The target is a sugar-phosphatase from Capnocytophaga.

Target sequence: MIKLIVSDMDGTLLNKNHELPKEFMQVFDLLQERKIYFCVASGRQYLSLLYYFEPIKNQIGFISENGAFVQINGKVVYESSIIPYHINQVLALWEKFPQLAIGLCGKEATYLLPTTPYAEEQVNIYHTKVVNIKDFSQIEDTIFQMTLFDPIGAKNHSFPTFSKLSQEGLKVTLSGVNWIDITNEGVNKGIAVNALQKELTISPEQTMVFGDYMNDLEMLRRATYSYAMKNAEPEVKEVASYVTEEDNDNNGVLKTIIEKLKISLVS

Starting nanobody, numbered sequentially along the chain: EVQLVESGGGLVQPGGSLTLSCAASGFTFSKYNMAWYRQAPGKKRELVAFILRDGTPNYMDSVKGRFTISRDNAKNSVYLQMNSLRAEDTAVYYCAAVFPDLYDESWGQGTLVTVSS

Structure prediction before any mutation:
């Protein structure tokens, strides 16, 4: 009996326009009636996921920042915060680049340290909620990620310097032309699903998982009912036990749930 | 698919006014932050003003008090009212759409504003 369903967001539950399927709330309500937990997994910040799920945030599970934060039905299950020692290492490098913005990404906001007016406004365009601070000691939030905006372009300017932090237990990613993201090494969606299974006393045989990309591999290995999306990378399809009949643009996740659980919808 | 189409550019004398429009299609407009950028000849593209998906406007110092940005989610459009135009405002103006937290952006083709006597 399936008791936990975990779905990746981009390329999986969401279509190419970053939209939930129209049937989402109807299916979600039926899962709630059957006492089946539903959780979304994403590389996105928790705050960004609330854009989709704020009205049901205490009835749904969240795996955000690729597993650095895990919450189910309003209860925090797991956190992998960046410790002050590592924050200071990043800040020491940042001081060498006066044009760069740096933000500390928490559960409730991105906390922006003083920078040029241009870089500040760029962060304000690209981040959902920004709070200006003078130093990171003012933050009472849990910090899961640090982000850098490089107005010159990150790849050949700042990224080579920051990438050396990978030797210090941090993961440094080019997340856009002008953007670098820094997180703790070793965190993944599989660890997050395992944390949910332990918290809820749910086995892999009671777990259904959907993914499409390489960052979903660990998550797929945690469920007997593991699904690669029709649009998934070849390696993802090889790891998963099943492949969905439809892609993310054709509601592959919900159609698979409806079929597997024999749910009847009013069309 | 995703399209941003700017209009309203043209030739105007110093002190004059223009209204730029950007019509959006192919995405859920209300979910995006919208921005106007400009690029003068020989210069890098620079931010002019932006309006968050909640309607909060923001301006660069060079245009505060002269330009007004607004959005109409029902018409999938963003506007830039430009008053008290100066020669240094001469540029191609671009509309941009940004989905927050994804670093995903879309750009229009631009509309030329020339401020000269």
């Amino acid at each position: 009996m399936i008791k936990l369903i975990v779905s990746d967001m981009d390329g999986t539950l969401l279509n190419k326009n970053h939209e939930l399927p129209k049937e989402f709330m109807q299916v979600f309500d039926l899962l709630q009636e059957r006492k089946i937990y539903f959780c979304v997994a994403s590389g996105r910040q928790y705050l960004s996921l609330l854009y989709y799920f704020e009205p049901i945030k205490n009835q749904i599970g969240f795996i955000s920042e690729n597993g650095a934060f895990v919450q189910i039905n309003g209860k925090v299950v797991y956190e992998s915060s960046i410790i002050p020692y590592h924050i200071n290492q990043v800040l020491a490098l940042w001081e060498k680049f006066p044009q760069l913005a740096i933000g500390l990404c928490g559960k409730e906001a991105t906390y922006l340290l003083p920078t040029t007016p241009y870089a500040e406004e760029q962060v304000n365009i690209y981040h959902t909620k920004v709070v200006n601070i003078k130093d990171f000691s003012q933050i009472e939030d849990t910090i899961f990620q640090m982000t850098l905006f490089d107005p010159i372009g990150a790849k050949n300017h700042s990224f080579p310097t920051f990438s050396k932090l990978s030797q210090e237990g941090l993961k440094v990613t080019l997340s856009g032309v002008n953007w670098i993201d820094i997180t703790n090494e070793g965190v993944n969606k599989g660890i997050a699903v395992n944390a949910l299974q332990k918290e809820l006393t749910i086995s892999p045989e009671q777990t259904m998982v959907f993914g499409d990309y390489m960052n979903d591999l660990e998550m797929l290995r945690r469920a007997t009912y593991s699904y690669a999306m029709k649009n998934a990378e070849p390696e993802v399809k090889e790891v998963a036990s099943y492949v969905t009949e439809e892609d993310n643009d054709n509601n592959g996740v919900l159609k698979t749930i409806i079929e597997k659980l024999k749910i009847s919808l009013v069309s | 698919e995703v399209q941003l189409v700017e209009s309203g550019g043209g030739l105007v004398q110093p002190g004059g006014s223009l209204t730029l429009s950007c019509a959006a299609s192919g995405f859920t407009f209300s979910k995006y932050n919208m921005a106007w950028y400009r690029q003068a000849p020989g210069k890098k593209r620079e931010l002019v003003a932006f309006i968050l998906r909640d309607g909060t406007p923001n301006y660069m110092d060079s245009v505060k008090g002269r330009f007004t940005i607004s959005r109409d989610n029902a018409k999938n459009s963003v506007y830039l009212q430009m008053n008290s135009l100066r020669a240094e405002d001469t540029a191609v103006y671009y509309c941009a759409a940004v989905f927050p937290d994804l670093y995903d952006e879309s750009w229009g083709q631009g509309t030329l504003v020339t401020v000269s006597s």

All structures and outcomes here come from computation, and none has been measured.

## Step 1: Lys31Asn

Lys31, in the binder's CDR1, hydrogen-bonds to the backbone of target His18 and rests against target Tyr51. The binder with Lys31Asn is predicted to outbind the starting design and becomes the incumbent.

Asn31 gives up the His18 bond but both touches Tyr51 and hydrogen-bonds to it, while binder Phe99 gains contact with target Arg44. A short amide may suit this tyrosine better than a long, flexible lysine.

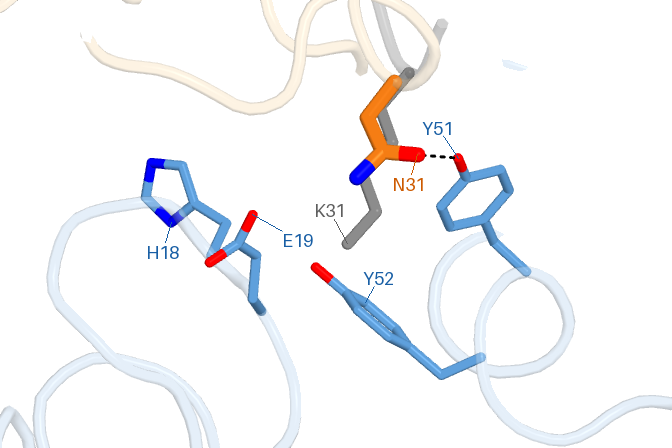
Lys31Asn beside target His18, Glu19, Tyr51 and Tyr52, with the old side chain gray, the new one orange and target residues blue. In every panel, a dashed line is a polar contact in that particular model; the text goes by what most predictions agree on, which may be fewer bonds.

## Step 2: Phe50Leu

Binder Phe50, in CDR2, lies against Glu121, Asn124 and Ile125 of a target helix. With Phe50Leu, affinity is expected to fall sharply, so the incumbent stays.

Leucine misses Asn124. Binder Leu47 also loses target Ile125, and binder Met60 loses target Glu121, although binder Asn58 now reaches that glutamate. The broad aromatic ring probably seats this patch in a way that leucine cannot.

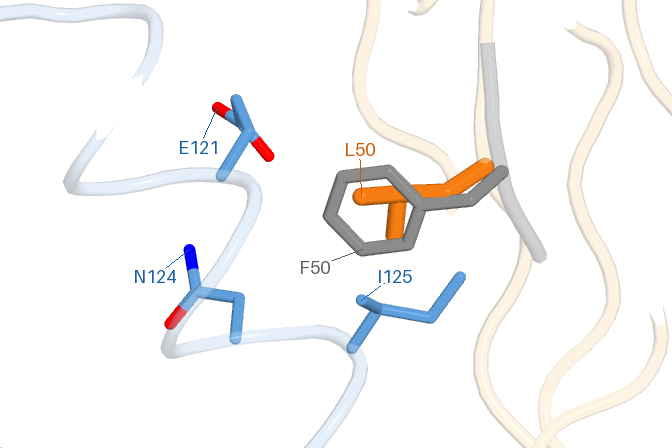
Phe50Leu with target Glu121, Asn124 and Ile125.

## Step 3: Phe99Leu, Asp101Gly and Leu102Gln

In the binder's CDR3, Phe99 and Leu102 both touch target His18 and Arg44. Asp101, between them, hydrogen-bonds to target Ser48 and Thr128 and, backbone to backbone, to target Tyr126. With these edits, the modelled binder grips the target better, and all three are carried forward.

Leu99 keeps His18, Gly101 keeps only the backbone bond, and Gln102 touches Arg44 and hydrogen-bonds to target Asp10. Removing aspartate may spare the cost of stripping water from its charge, but this step cannot apportion credit.

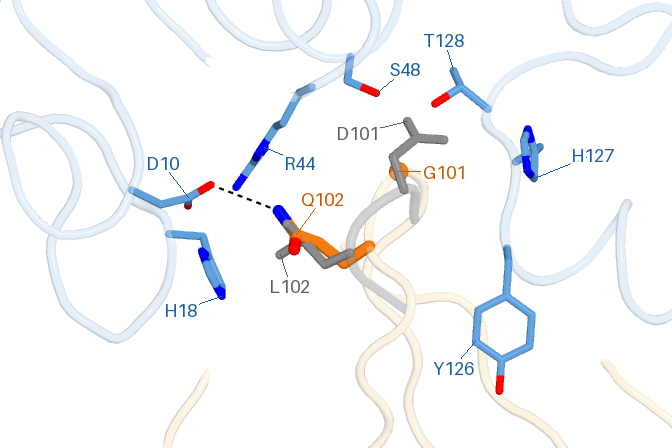
Asp101Gly and Leu102Gln among target Asp10, His18, Arg44, Ser48, Tyr126 and Thr128.

## Step 4: Tyr32Asp

Binder Tyr32, in CDR1, only grazes target Asn17 and His18. The takeaway for Tyr32Asp is that predicted binding deteriorates greatly, and tyrosine is retained.

No reliable bound arrangement emerges. Such faint contacts do not explain the loss, though the ring may support the binder's own loops.

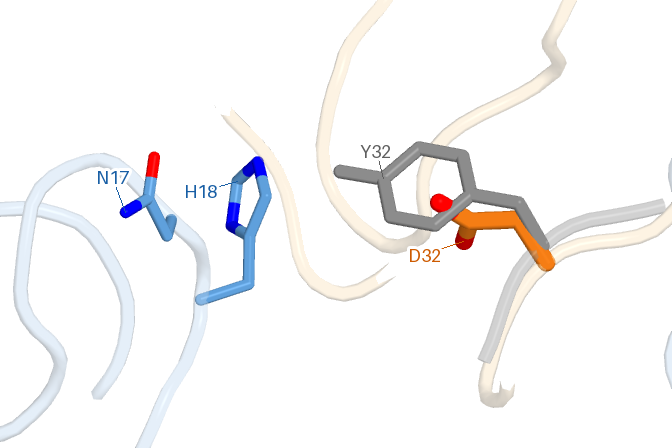
Tyr32Asp laid onto the incumbent's pose, near target Asn17 and His18.

## Step 5: Arg53Ile, Val98Ala and Leu99Phe

Binder Arg53, in CDR2, leans on target Tyr51. In CDR3, Val98 meets target Ile125 and Tyr126, and Leu99 meets target His18. This variant's computed binding falls far below the incumbent's, and the edits are dropped.

Its placement on the target is uncertain. Earlier designs accommodate Phe99, so suspicion falls on the shorter side chains at 53 and 98, though neither is tested alone.

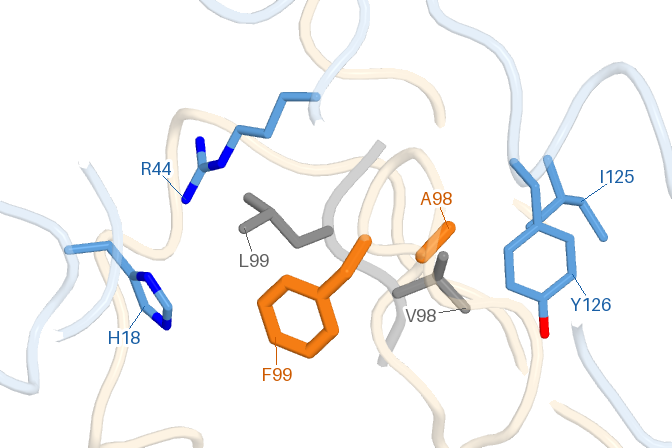
Val98Ala and Leu99Phe with target His18, Arg44, Ile125 and Tyr126.

## Step 6: Thr28Lys, Pro100Ser and Glu105Tyr

Binder Thr28, in CDR1, hydrogen-bonds to target Glu19. In CDR3, Pro100 brushes target Ser48, Tyr126 and Thr128, and Glu105 hydrogen-bonds to that same tyrosine. The binder with these edits is predicted to underperform the incumbent by a wide margin and is set aside.

New contacts cannot be assigned with confidence. Disrupted hydrogen bonds or a looser CDR3 could each contribute.

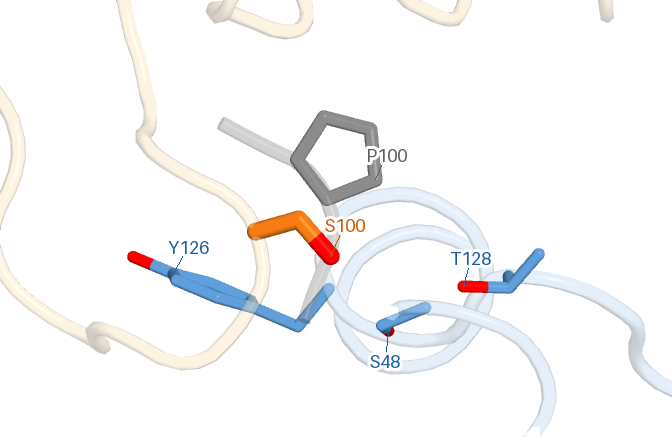
Pro100Ser near target Ser48, Tyr126 and Thr128.

## Step 7: Tyr103Ile

Binder Tyr103, in CDR3, nestles against target Tyr126, Ser175 and Trp179 and hydrogen-bonds to target His127, Thr147 and Asp181. After Tyr103Ile, affinity is expected to decrease steeply, and the incumbent stands.

The variant finds no convincing pose. This partly aromatic, partly polar site probably needs tyrosine's combination of ring and hydroxyl, and isoleucine supplies neither.

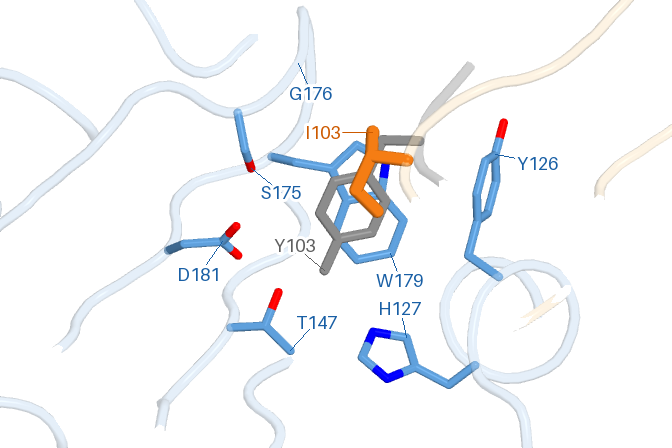
Tyr103Ile among target Tyr126, His127, Thr147, Ser175, Trp179 and Asp181.

## Step 8: Gln102Leu

Binder Gln102 hydrogen-bonds to target Asp10 and touches target Arg44. With Gln102Leu, which restores the starting residue, the modelled binder grips the target better and becomes the incumbent.

Leu102 lies against target His18 and Arg44. Binder Tyr103 loses its bond to target Asp181 but gains packing against target His127. Nonpolar contact seems worth more here than hydrogen bonds that must compete with water. The gain in step 3 therefore probably comes from Phe99Leu, Asp101Gly or both.

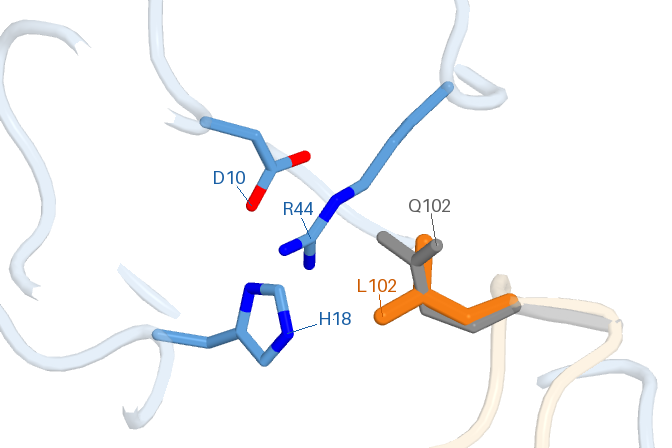
Gln102Leu with target Asp10, His18 and Arg44.

## Step 9: Asn33Pro, Tyr103Thr and Asp104Tyr

Binder Asn33, in CDR1, hydrogen-bonds to the backbone of target Ile125. In CDR3, Tyr103 fills its site by target His127 and Trp179, while Asp104 skims target Tyr126. The verdict on this trio is that computed binding deteriorates severely, so none is kept.

There is no dependable complex to inspect. Losing Tyr103 may be enough, given step 7, and proline also lacks asparagine's hydrogen-bond donor.

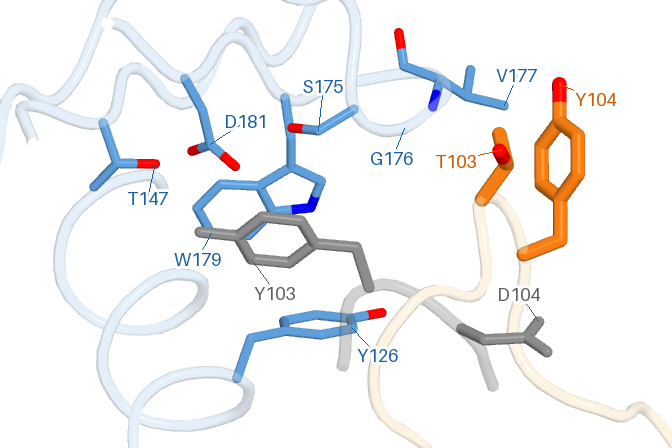
Tyr103Thr and Asp104Tyr laid onto the incumbent's pose, near target Tyr126, Thr147, Ser175 and Trp179.

## Step 10: Ser30Ala

Binder Ser30, in CDR1, makes no lasting contact with the target. The Ser30Ala variant's predicted binding roughly parallels that of the incumbent, which stays.

Alanine makes no consistent contact either, suggesting that the hydroxyl matters little to recognition.

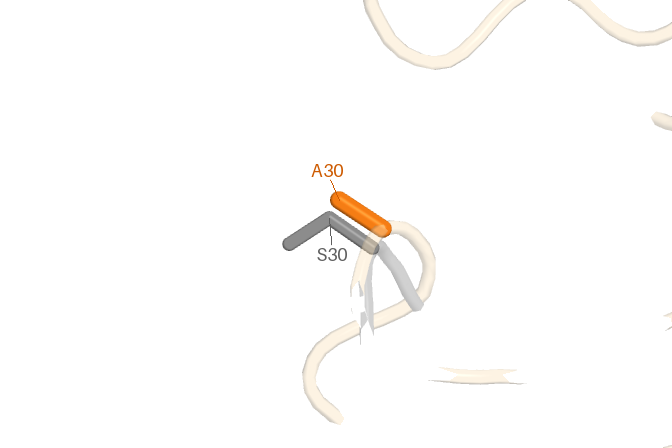
Ser30Ala, with no target residue close enough to draw.

## Step 11: Gly101Gln

Binder Gly101 shares a backbone hydrogen bond with target Tyr126. The binder with Gly101Gln is predicted to trail the incumbent badly, so glycine remains.

The variant's binding mode is unresolved. Since earlier designs accommodate aspartate, a side chain is not forbidden here, but glutamine may be too long for the space.

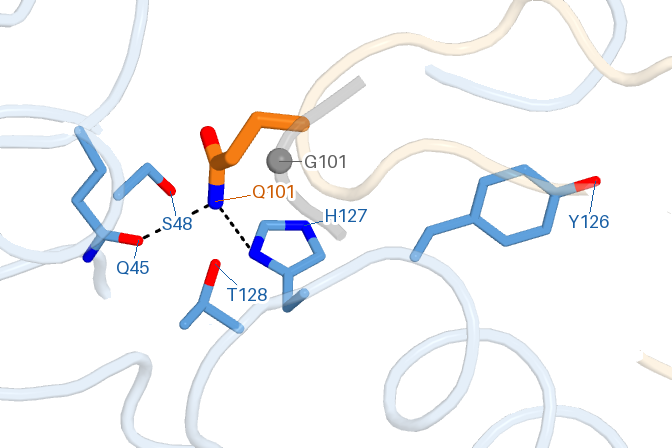
Gly101Gln near target Gln45, Ser48, Tyr126, His127 and Thr128.

## Step 12: Pro100Gln

Binder Pro100 makes only glancing contact with target Ser48, Tyr126, His127 and Thr128. With Pro100Gln, affinity is expected to drop greatly, and the edit is rejected.

No trustworthy pose results, and the light contacts offer little explanation. Proline restricts backbone rotation and may hold CDR3 in its binding shape.

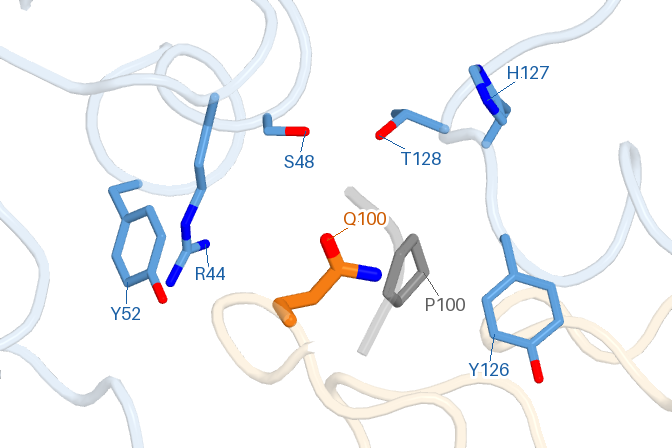
Pro100Gln laid onto the incumbent's pose, near target Ser48, Tyr126, His127 and Thr128.

## Step 13: Pro100Asn

A shorter amide now replaces the same proline, beside target Ser48 and Tyr126 to Thr128. With Pro100Asn, the modelled binder grips the target far worse, and the incumbent is unchanged.

The complex is again uncertain. Losses with both amides point toward the missing proline ring more than toward side-chain length.

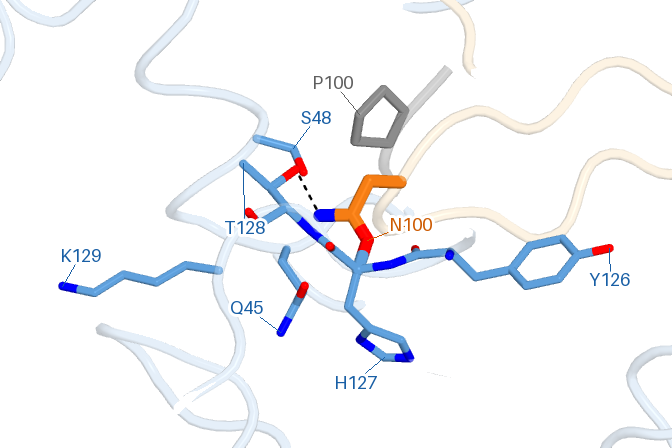
Pro100Asn near target Gln45, Ser48 and Tyr126 to Lys129.

## Step 14: Glu105Lys

Binder Glu105 hydrogen-bonds to target Tyr126. The takeaway for Glu105Lys is that predicted binding deteriorates sharply, so glutamate stays.

The variant cannot be placed reliably. Lysine reverses the charge and cannot accept a hydrogen bond from the tyrosine hydroxyl. A need for the carboxylate would also fit step 6.

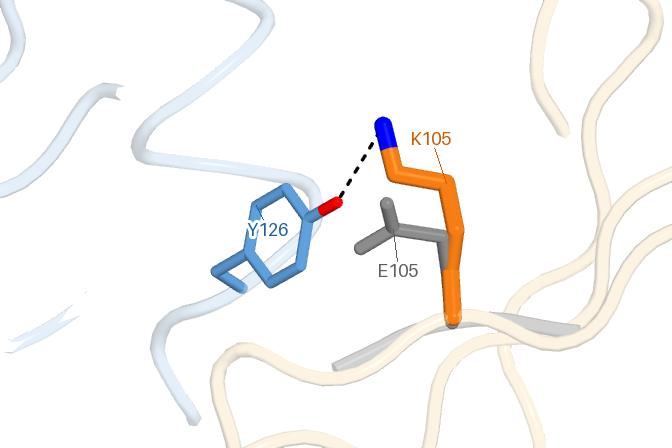
Glu105Lys beside target Tyr126.

## The resulting design

The best design overall is the incumbent from step 8. It carries Lys31Asn, Phe99Leu and Asp101Gly and is predicted to bind far better than the start.

Final sequence: EVQLVESGGGLVQPGGSLTLSCAASGFTFSNYNMAWYRQAPGKKRELVAFILRDGTPNYMDSVKGRFTISRDNAKNSVYLQMNSLRAEDTAVYYCAAVLPGLYDESWGQGTLVTVSS

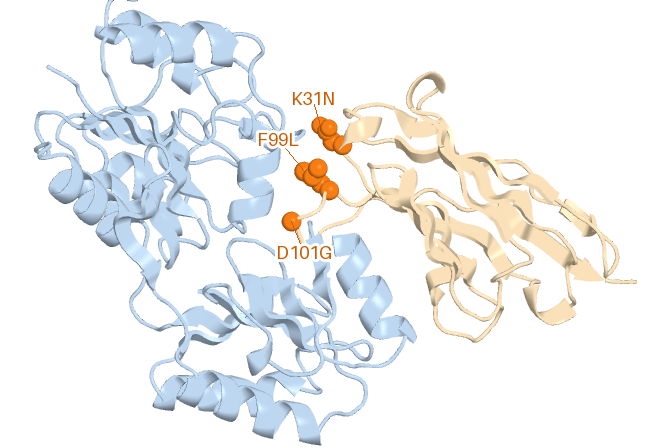
The whole final complex, with the target pale blue, the binder pale orange and side chains that differ from the start as orange spheres.

The predictions favor a CDR3 built around Tyr103, whose ring and hydroxyl suit the site formed by target Tyr126, His127, Thr147, Ser175 and Trp179. Around it, they favor proline at binder position 100, leucine at 102 against target His18 and Arg44, and glutamate at 105 for target Tyr126. Binder Leu99 and Gly101 are favored as a pair.

Elsewhere, they favor an aromatic ring at binder position 50 against the helix bearing target Ile125, a short amide at 31 for target Tyr51, and tyrosine over aspartate at 32. Binder Thr28, Asn33, Arg53 and Val98 also line the interface but are never varied alone, and the contacts from framework Tyr37, Leu47 and Met60 go untested.

The predictions disfavor aliphatic replacements for the binder's rings at 50 and 103, amides at 100, glutamine at 101 or 102, and charge reversal at 105. They also caution against treating a residue as free to change merely because it makes little contact with the target.